# Mutating a minibinder against a phosphoglycerate mutase

The target is 2,3-bisphosphoglycerate-dependent phosphoglycerate mutase from Hyphomicrobiales: MDDQGILILARHGQSEGNALNVFTGLRNLPLTDAGRHEARAIARALKAAGYRPDRIFSSALDRAIETAQIIVNTLGGGIPFTSEAALNERDYGDLTGLNKAEAAVRFGDRQVHEWRRSYDTSPPGGESLRDARLRVVPYYEAGIRPHLQKGETVLIIAHGNSLRALMMEVEKMTPAQIVNCELKTGEIIVYRRDDRGHAARVADIPVTI

The starting design is a 78-residue minibinder: HFSLNDPGLTPEEREELRQAFLAELREVVKAFKRKVRRHQRKIRRSKKKGKKVSKDDVNHLKFYQQYVAVIEAYLAAQ

Modelled complex:
Amino acid sequence: MDDQGILILARHGQSEGNALNVFTGLRNLPLTDAGRHEARAIARALKAAGYRPDRIFSSALDRAIETAQIIVNTLGGGIPFTSEAALNERDYGDLTGLNKAEAAVRFGDRQVHEWRRSYDTSPPGGESLRDARLRVVPYYEAGIRPHLQKGETVLIIAHGNSLRALMMEVEKMTPAQIVNCELKTGEIIVYRRDDRGHAARVADIPVTI
Amino acid sequence: HFSLNDPGLTPEEREELRQAFLAELREVVKAFKRKVRRHQRKIRRSKKKGKKVSKDDVNHLKFYQQYVAVIEAYLAAQ
């Protein structure tokens, strides 16, 4: 019966790094105007689908914080909001700041794809998805999951790879399964626990801009 | 790779997975400490050359120092 909280995942709105097609990682580039519009659209999509978060977590990177703040404001305020560095994007190391097309020319499409998607391969000086997971999952278990266990609706605003790390934990994916998995911009994923206590993906909410 | 929250685990299986996870955390702490040293070296080189210190290096250093502390606190509580 009781369960159980509702977990909602969404990516931050478009940043200047996304617009310039660069590996951003831990670099703090702001939202674009389009990204701010996307944040409002996320909030409206949640409201239209009947979800209001009891609390919001974001990464500690400005683009995620600003997205979360815009969502709170669009939903009318009054939602506790916590930012946390454990949810930060994957550090791209030496790729940071490189245009993705230029990186593909320099290192080859296959190598760049491997760095972007694989579980345990890291770019030079950066994190693998496994490394990021080992910071994301402990925070999720200690700081977020207790709210879900109390029956709260929780929204997490983070990044492509930090959310992949979370999805891997929530859906119990293998390293092979996560390679082809991503949460796209413009998507919202909703999870609920089933009657056996496993997380079940119960909705994918499209975000219309 | 299994989640510690899988309700189908026996107590013995859960403990084995927990110990494997703690071992992974100890390895990632070593990796993050190497990143701390890497960014500290870059900052020191910039200062020695009279160059402006990279904001990326300052931000990365702060991040990895914080996360080493977080993971070490978690490990100590186990």

The site centers on the target's helical stretch from R130 to R145, where hydrophobic L134 and P138 lie among charged residues. Around it are target L26 and R27, the segments E84–D91 and G125–E127, and a patch including E169, K172 and H198. The binder presents an N-terminal loop and two helices.

All structures and binding effects here are computed predictions, and none has been measured. Each variant is built on and compared with the baseline, the best design so far.

## 1. F21I/R38E/H60Y

F21I/R38E/H60Y is expected to hurt badly. In the baseline, binder F21 rests on target L134 and P138, binder R38 forms a salt bridge with target D94, and binder H60 hydrogen-bonds to target D91. The variant cannot be placed reliably. Facing D94 with another acid may contribute, as may losing the ring at position 21.

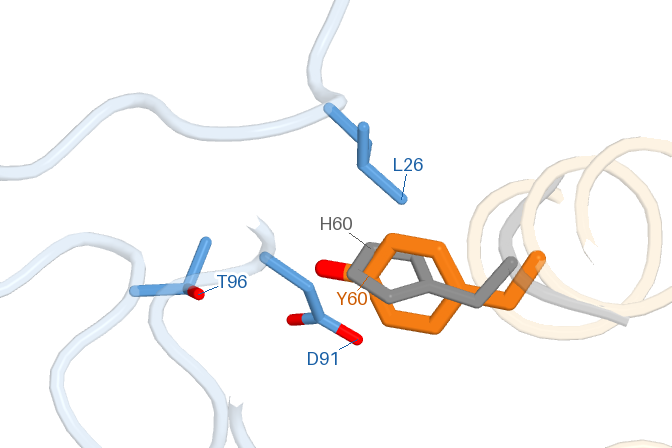
H60Y near target L26, D91 and T96, with the old side chain gray, the new one orange and target residues blue. Only one of the repeated predictions is pictured each time, with dashes for its possible hydrogen bonds; the text counts only contacts that most of the models share.

## 2. H1N/V28Y/K42N

With H1N/V28Y/K42N, the modelled interaction gets weaker. Binder H1 and K42 only graze the target, and their replacements make no lasting contact. On helix 1, Y28 meets target D131 and L134 as valine does, but binder F32 slips off target E127. The bulkier ring may disturb the helix's seating.

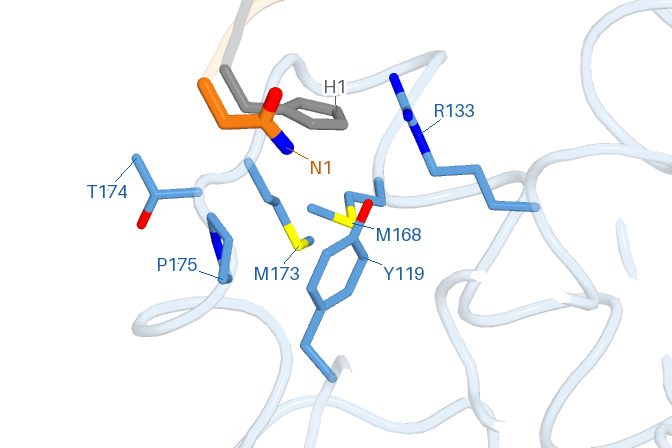
H1N with target Y119, R133, M168 and M173.

## 3. N5A/P7V

N5A/P7V underperforms in silico. In the binder's loop, N5 hydrogen-bonds to target E141 and R145, which an alanine side chain cannot do. P7 lies against target H198, whereas valine only brushes it. Lost polar anchoring and a more flexible loop are both plausible causes.

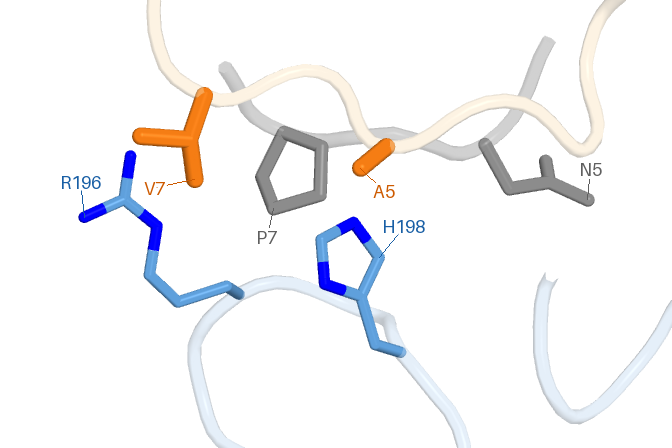
N5A/P7V near target R196 and H198, with the old binder overlaid on the new pose.

## 4. L25K/Y67E

The modelled interaction gets much weaker with L25K/Y67E, and no dependable pose emerges. In the baseline, binder L25 covers target L134, while Y67 on helix 2 leans against target A86 and R135. Both mutations put charges where uncharged side chains pack, which probably costs more than any attraction to R135 returns.

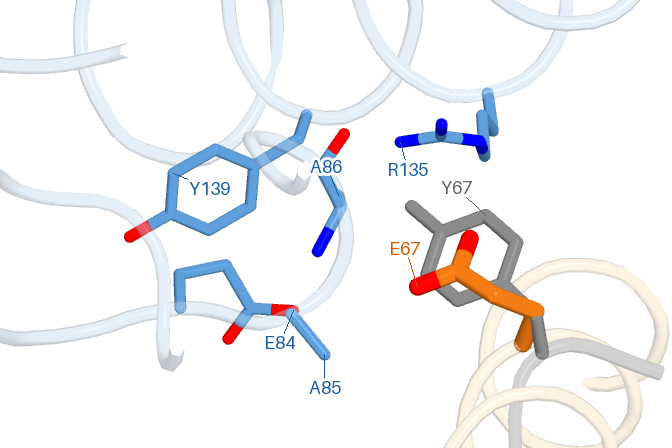
Y67E with target E84, A85, A86, R135 and Y139.

## 5. D6S/Y67W

D6S/Y67W is expected to hurt. Binder position 6 stays peripheral, near target K172, but loses its negative charge. Binder W67 keeps tyrosine's contacts with target A86 and R135 and adds A85, while binder F32 leaves target E127. These small changes do not clearly explain the decline.

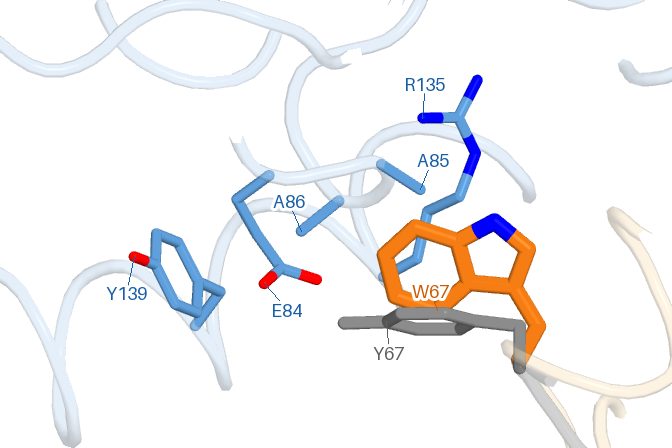
Y67W with target E84, A85, A86, R135 and Y139.

## 6. S3G/G8D/Y74W

S3G/G8D/Y74W outperforms the baseline in silico and replaces it. Binder G3 gives up serine's packing against target K172, but two previously unengaged positions now reach the target. In the loop, D8 hydrogen-bonds to target H198, and on helix 2 the broad W74 ring lies against target P138. Either could account for the gain.

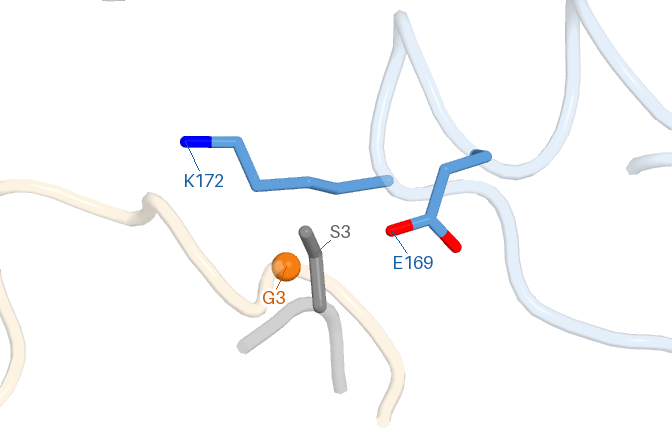
S3G with target E169 and K172.

## 7. H1Y/F2D

H1Y/F2D is expected to hurt considerably. Binder position 1 remains marginal. Binder F2 packs against target R133, and D2 turns this into a salt bridge, but also sits near the like charge of target E169. The bond from binder D8 to target H198 disappears, suggesting that the whole loop is unsettled.

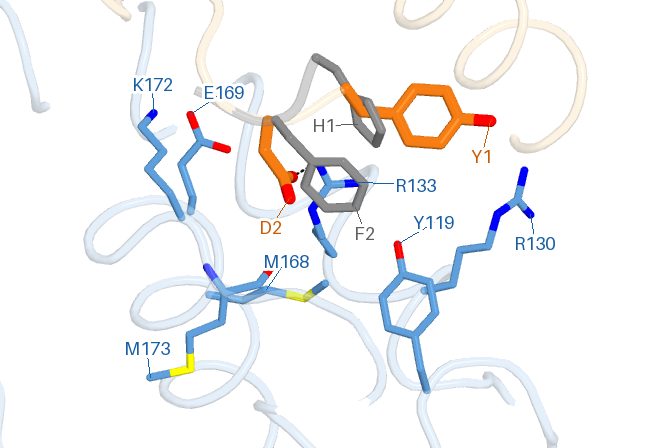
H1Y/F2D with target R133, M168, E169 and K172.

## 8. D6H/E24R/F32Y

D6H/E24R/F32Y underperforms by a wide margin in silico, with no trustworthy pose. In the baseline, binder D6 touches target K172, binder F32 packs against target E127 and R135, and binder E24 pairs with target R130. Turning that salt bridge into an encounter between arginines is a likely problem, though the effects cannot be separated.

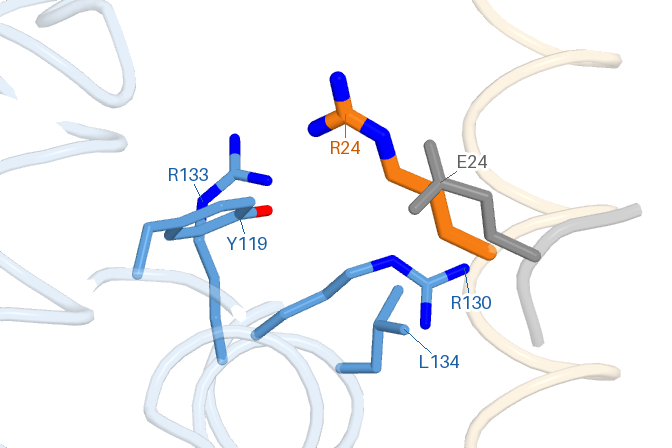
E24R near target R130, R133 and L134, with the variant overlaid on the baseline pose.

## 9. H1I/L17V/V28A

H1I/L17V/V28A leaves the modelled interaction about unchanged, and the baseline stays. Binder positions 1 and 17 make little or no contact either way. Binder A28 loses valine's packing against target D131 and only skims L134. Binder F32 also loses contacts, but a new backbone hydrogen bond from binder L4 to target E169 may compensate.

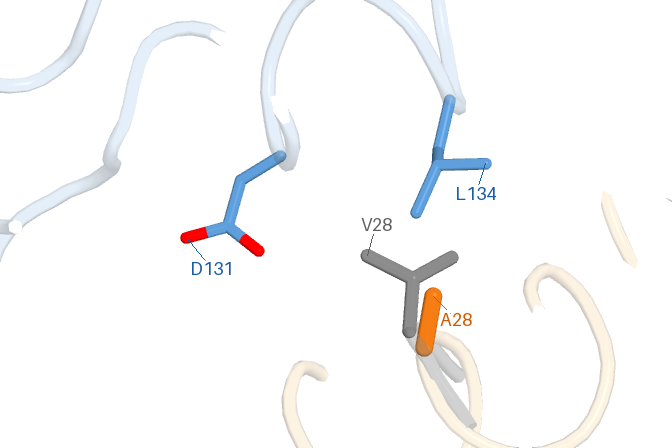
V28A with target D131 and L134.

## 10. F2R/D8Y

For F2R/D8Y, the modelled interaction gets far weaker. Binder R2 abandons phenylalanine's place on target R133, perhaps through charge repulsion. Binder Y8 loses aspartate's hydrogen bond to target H198 and merely grazes R196. Binder D6 and P7 shed contacts too, so the loop seems to loosen.

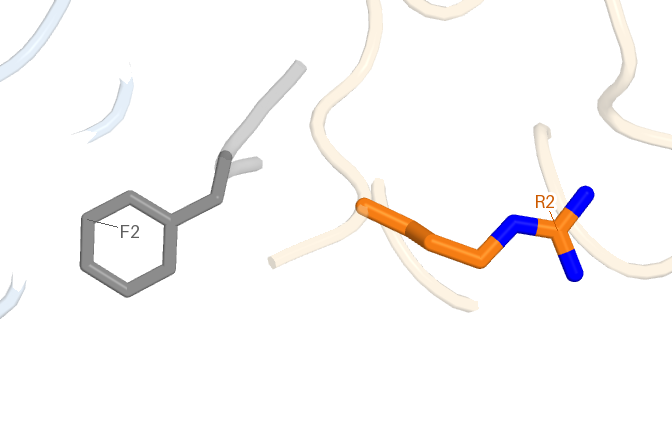
F2R, with the old binder overlaid on the new pose and no target residue close enough to draw.

## 11. P7E/F21E

P7E/F21E underperforms heavily in silico. Binder E7 trades proline's packing for a hydrogen bond to target H198, while binder D8 loses its own. Binder F21 spans target L134, V137 and P138, but E21 makes no stable contact. Glutamate suits this hydrophobic patch poorly, and the loop's new bonds apparently cannot make up for it.

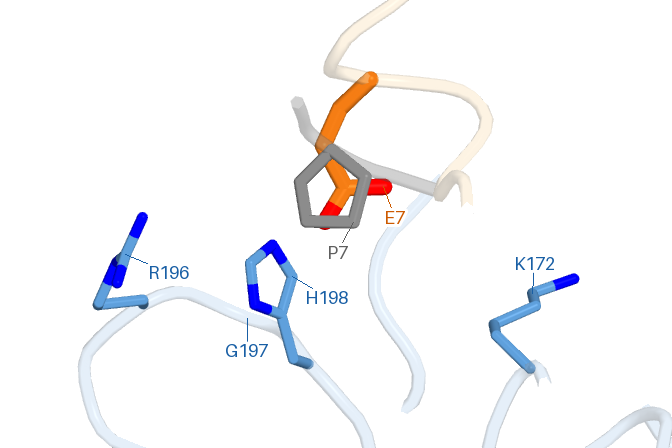
P7E with target K172, R196, G197 and H198.

## 12. D8S/F21L/V28Y

D8S/F21L/V28Y is expected to hurt substantially. Binder S8 lets go of target H198. Binder L21, though hydrophobic, retains only a glancing contact with target L134, suggesting that the patch needs phenylalanine's reach. Binder Y28 adds a hydrogen bond to target R130, but, as in variant 2, binder F32 comes off target E127.

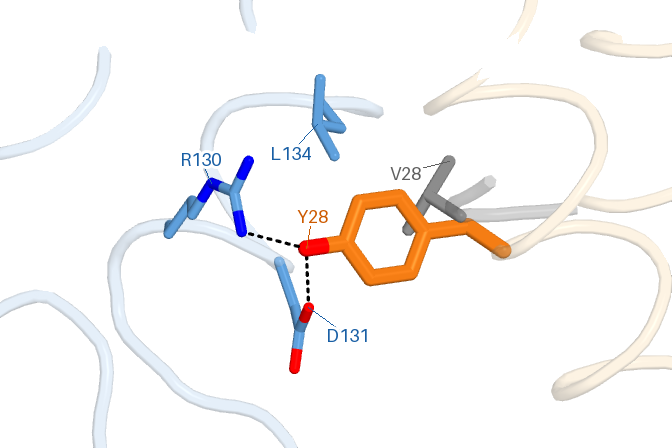
V28Y with target R130, D131 and L134.

## 13. E24Y/K35H/Y67D

The modelled interaction weakens sharply with E24Y/K35H/Y67D, and the pose is uncertain. The mutations remove the binder's acid facing target R130, its lysine bonded to the backbone of target G126, and its ring against target A86 and R135. As in variant 4, an acid at position 67 may be a poor substitute for aromatic packing.

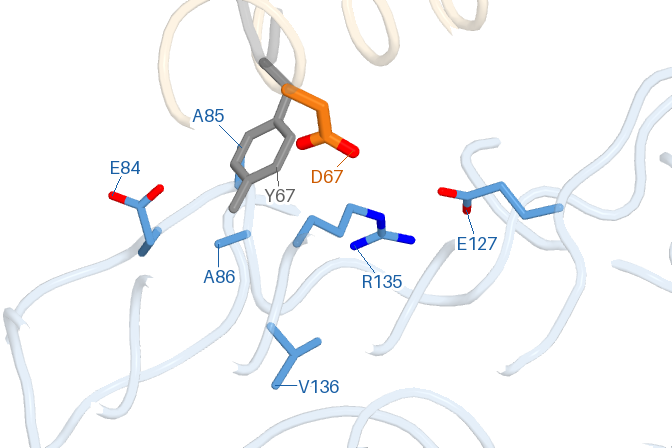
Y67D near target A85, A86 and R135, with the variant overlaid on the baseline pose.

## 14. E24R/R38D

E24R/R38D falls far short of the baseline in silico and yields no credible pose. Both mutations reverse charges on helix 1, where binder E24 pairs with target R130 and binder R38 with target D94. Each salt bridge would become a repulsion, consistent with variants 1 and 8.

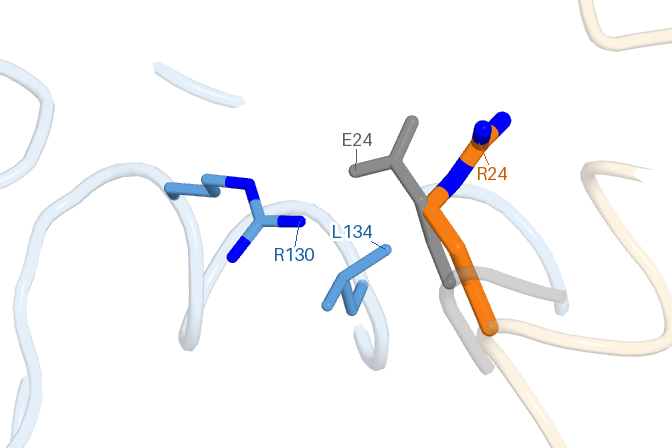
E24R with target R130 and L134.

## 15. F32Y/F63L

With F32Y/F63L, the modelled interaction gets much stronger, and the variant becomes the baseline. Binder Y32 still packs against target E127 and now hydrogen-bonds to it and to the backbone of target D131, a good use for a hydroxyl in polar surroundings. Binder L63 keeps target L26 but gives up phenylalanine's contacts with A85, N88 and R135, possibly letting the helices settle differently. The salt bridge from binder R38 to target D94 is lost.

Neither mutation is isolated, but the result suggests that F32Y is not the main problem in variant 8.

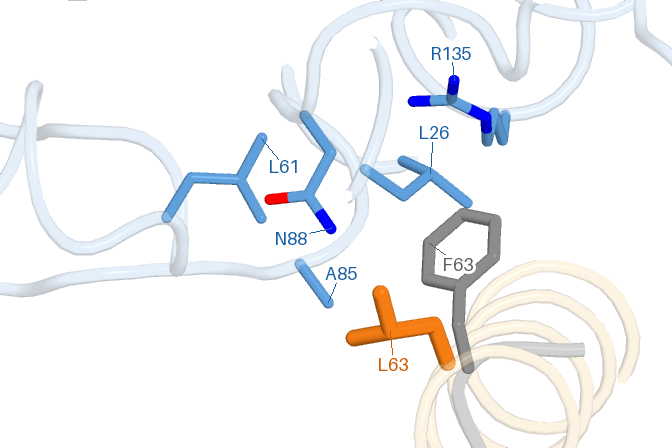
F63L with target L26, L61, A85, N88 and R135.

## The resulting design

The best design carries S3G/G8D/F32Y/F63L/Y74W and far outperforms the start in silico, with a confidently predicted interface: HFGLNDPDLTPEEREELRQAFLAELREVVKAYKRKVRRHQRKIRRSKKKGKKVSKDDVNHLKLYQQYVAVIEAWLAAQ

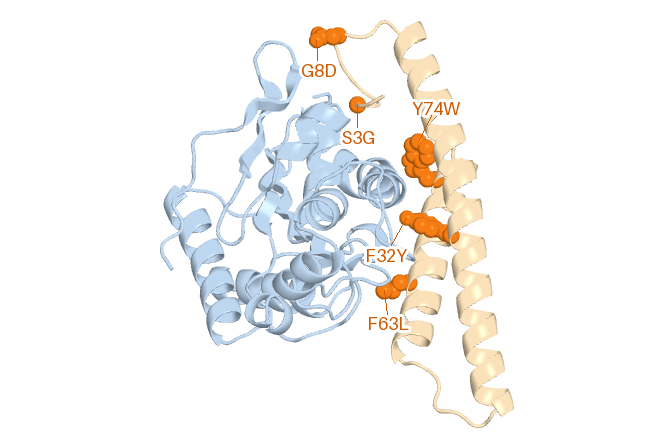
The final complex, with the target pale blue, the binder pale orange and side chains that differ from the start as orange spheres.

## What the predictions favor

Because mutations always come in groups, preferences at single positions are inferences. The predictions favor hydrophobic cover over target L134, V137 and P138, supplied by binder F21, L25 and W74. Smaller or charged replacements for F21 appear only in variants with much weaker predicted binding. Nearby, binder position 28 seems to suit valine or alanine better than tyrosine.

Around this core, the models favor an acid at binder position 24 facing target R130 and R133, and Y32 bonding to target E127 and D131. Binder K35 reaches the backbone of target G125 and G126. On helix 2, the preferred pairing is L63 against target L26 with Y67 against target A85 and R135. In the loop, the predictions favor F2 on target R133, N5 bonding to target E141, and P7 and D8 at target H198.

The changes to avoid are charges at binder packing positions 2, 21, 25 and 67, arginine at 24, and acids at 38, even though the R38 salt bridge itself appears dispensable. A new salt bridge or hydrogen bond is not expected to help if it displaces the packing around it.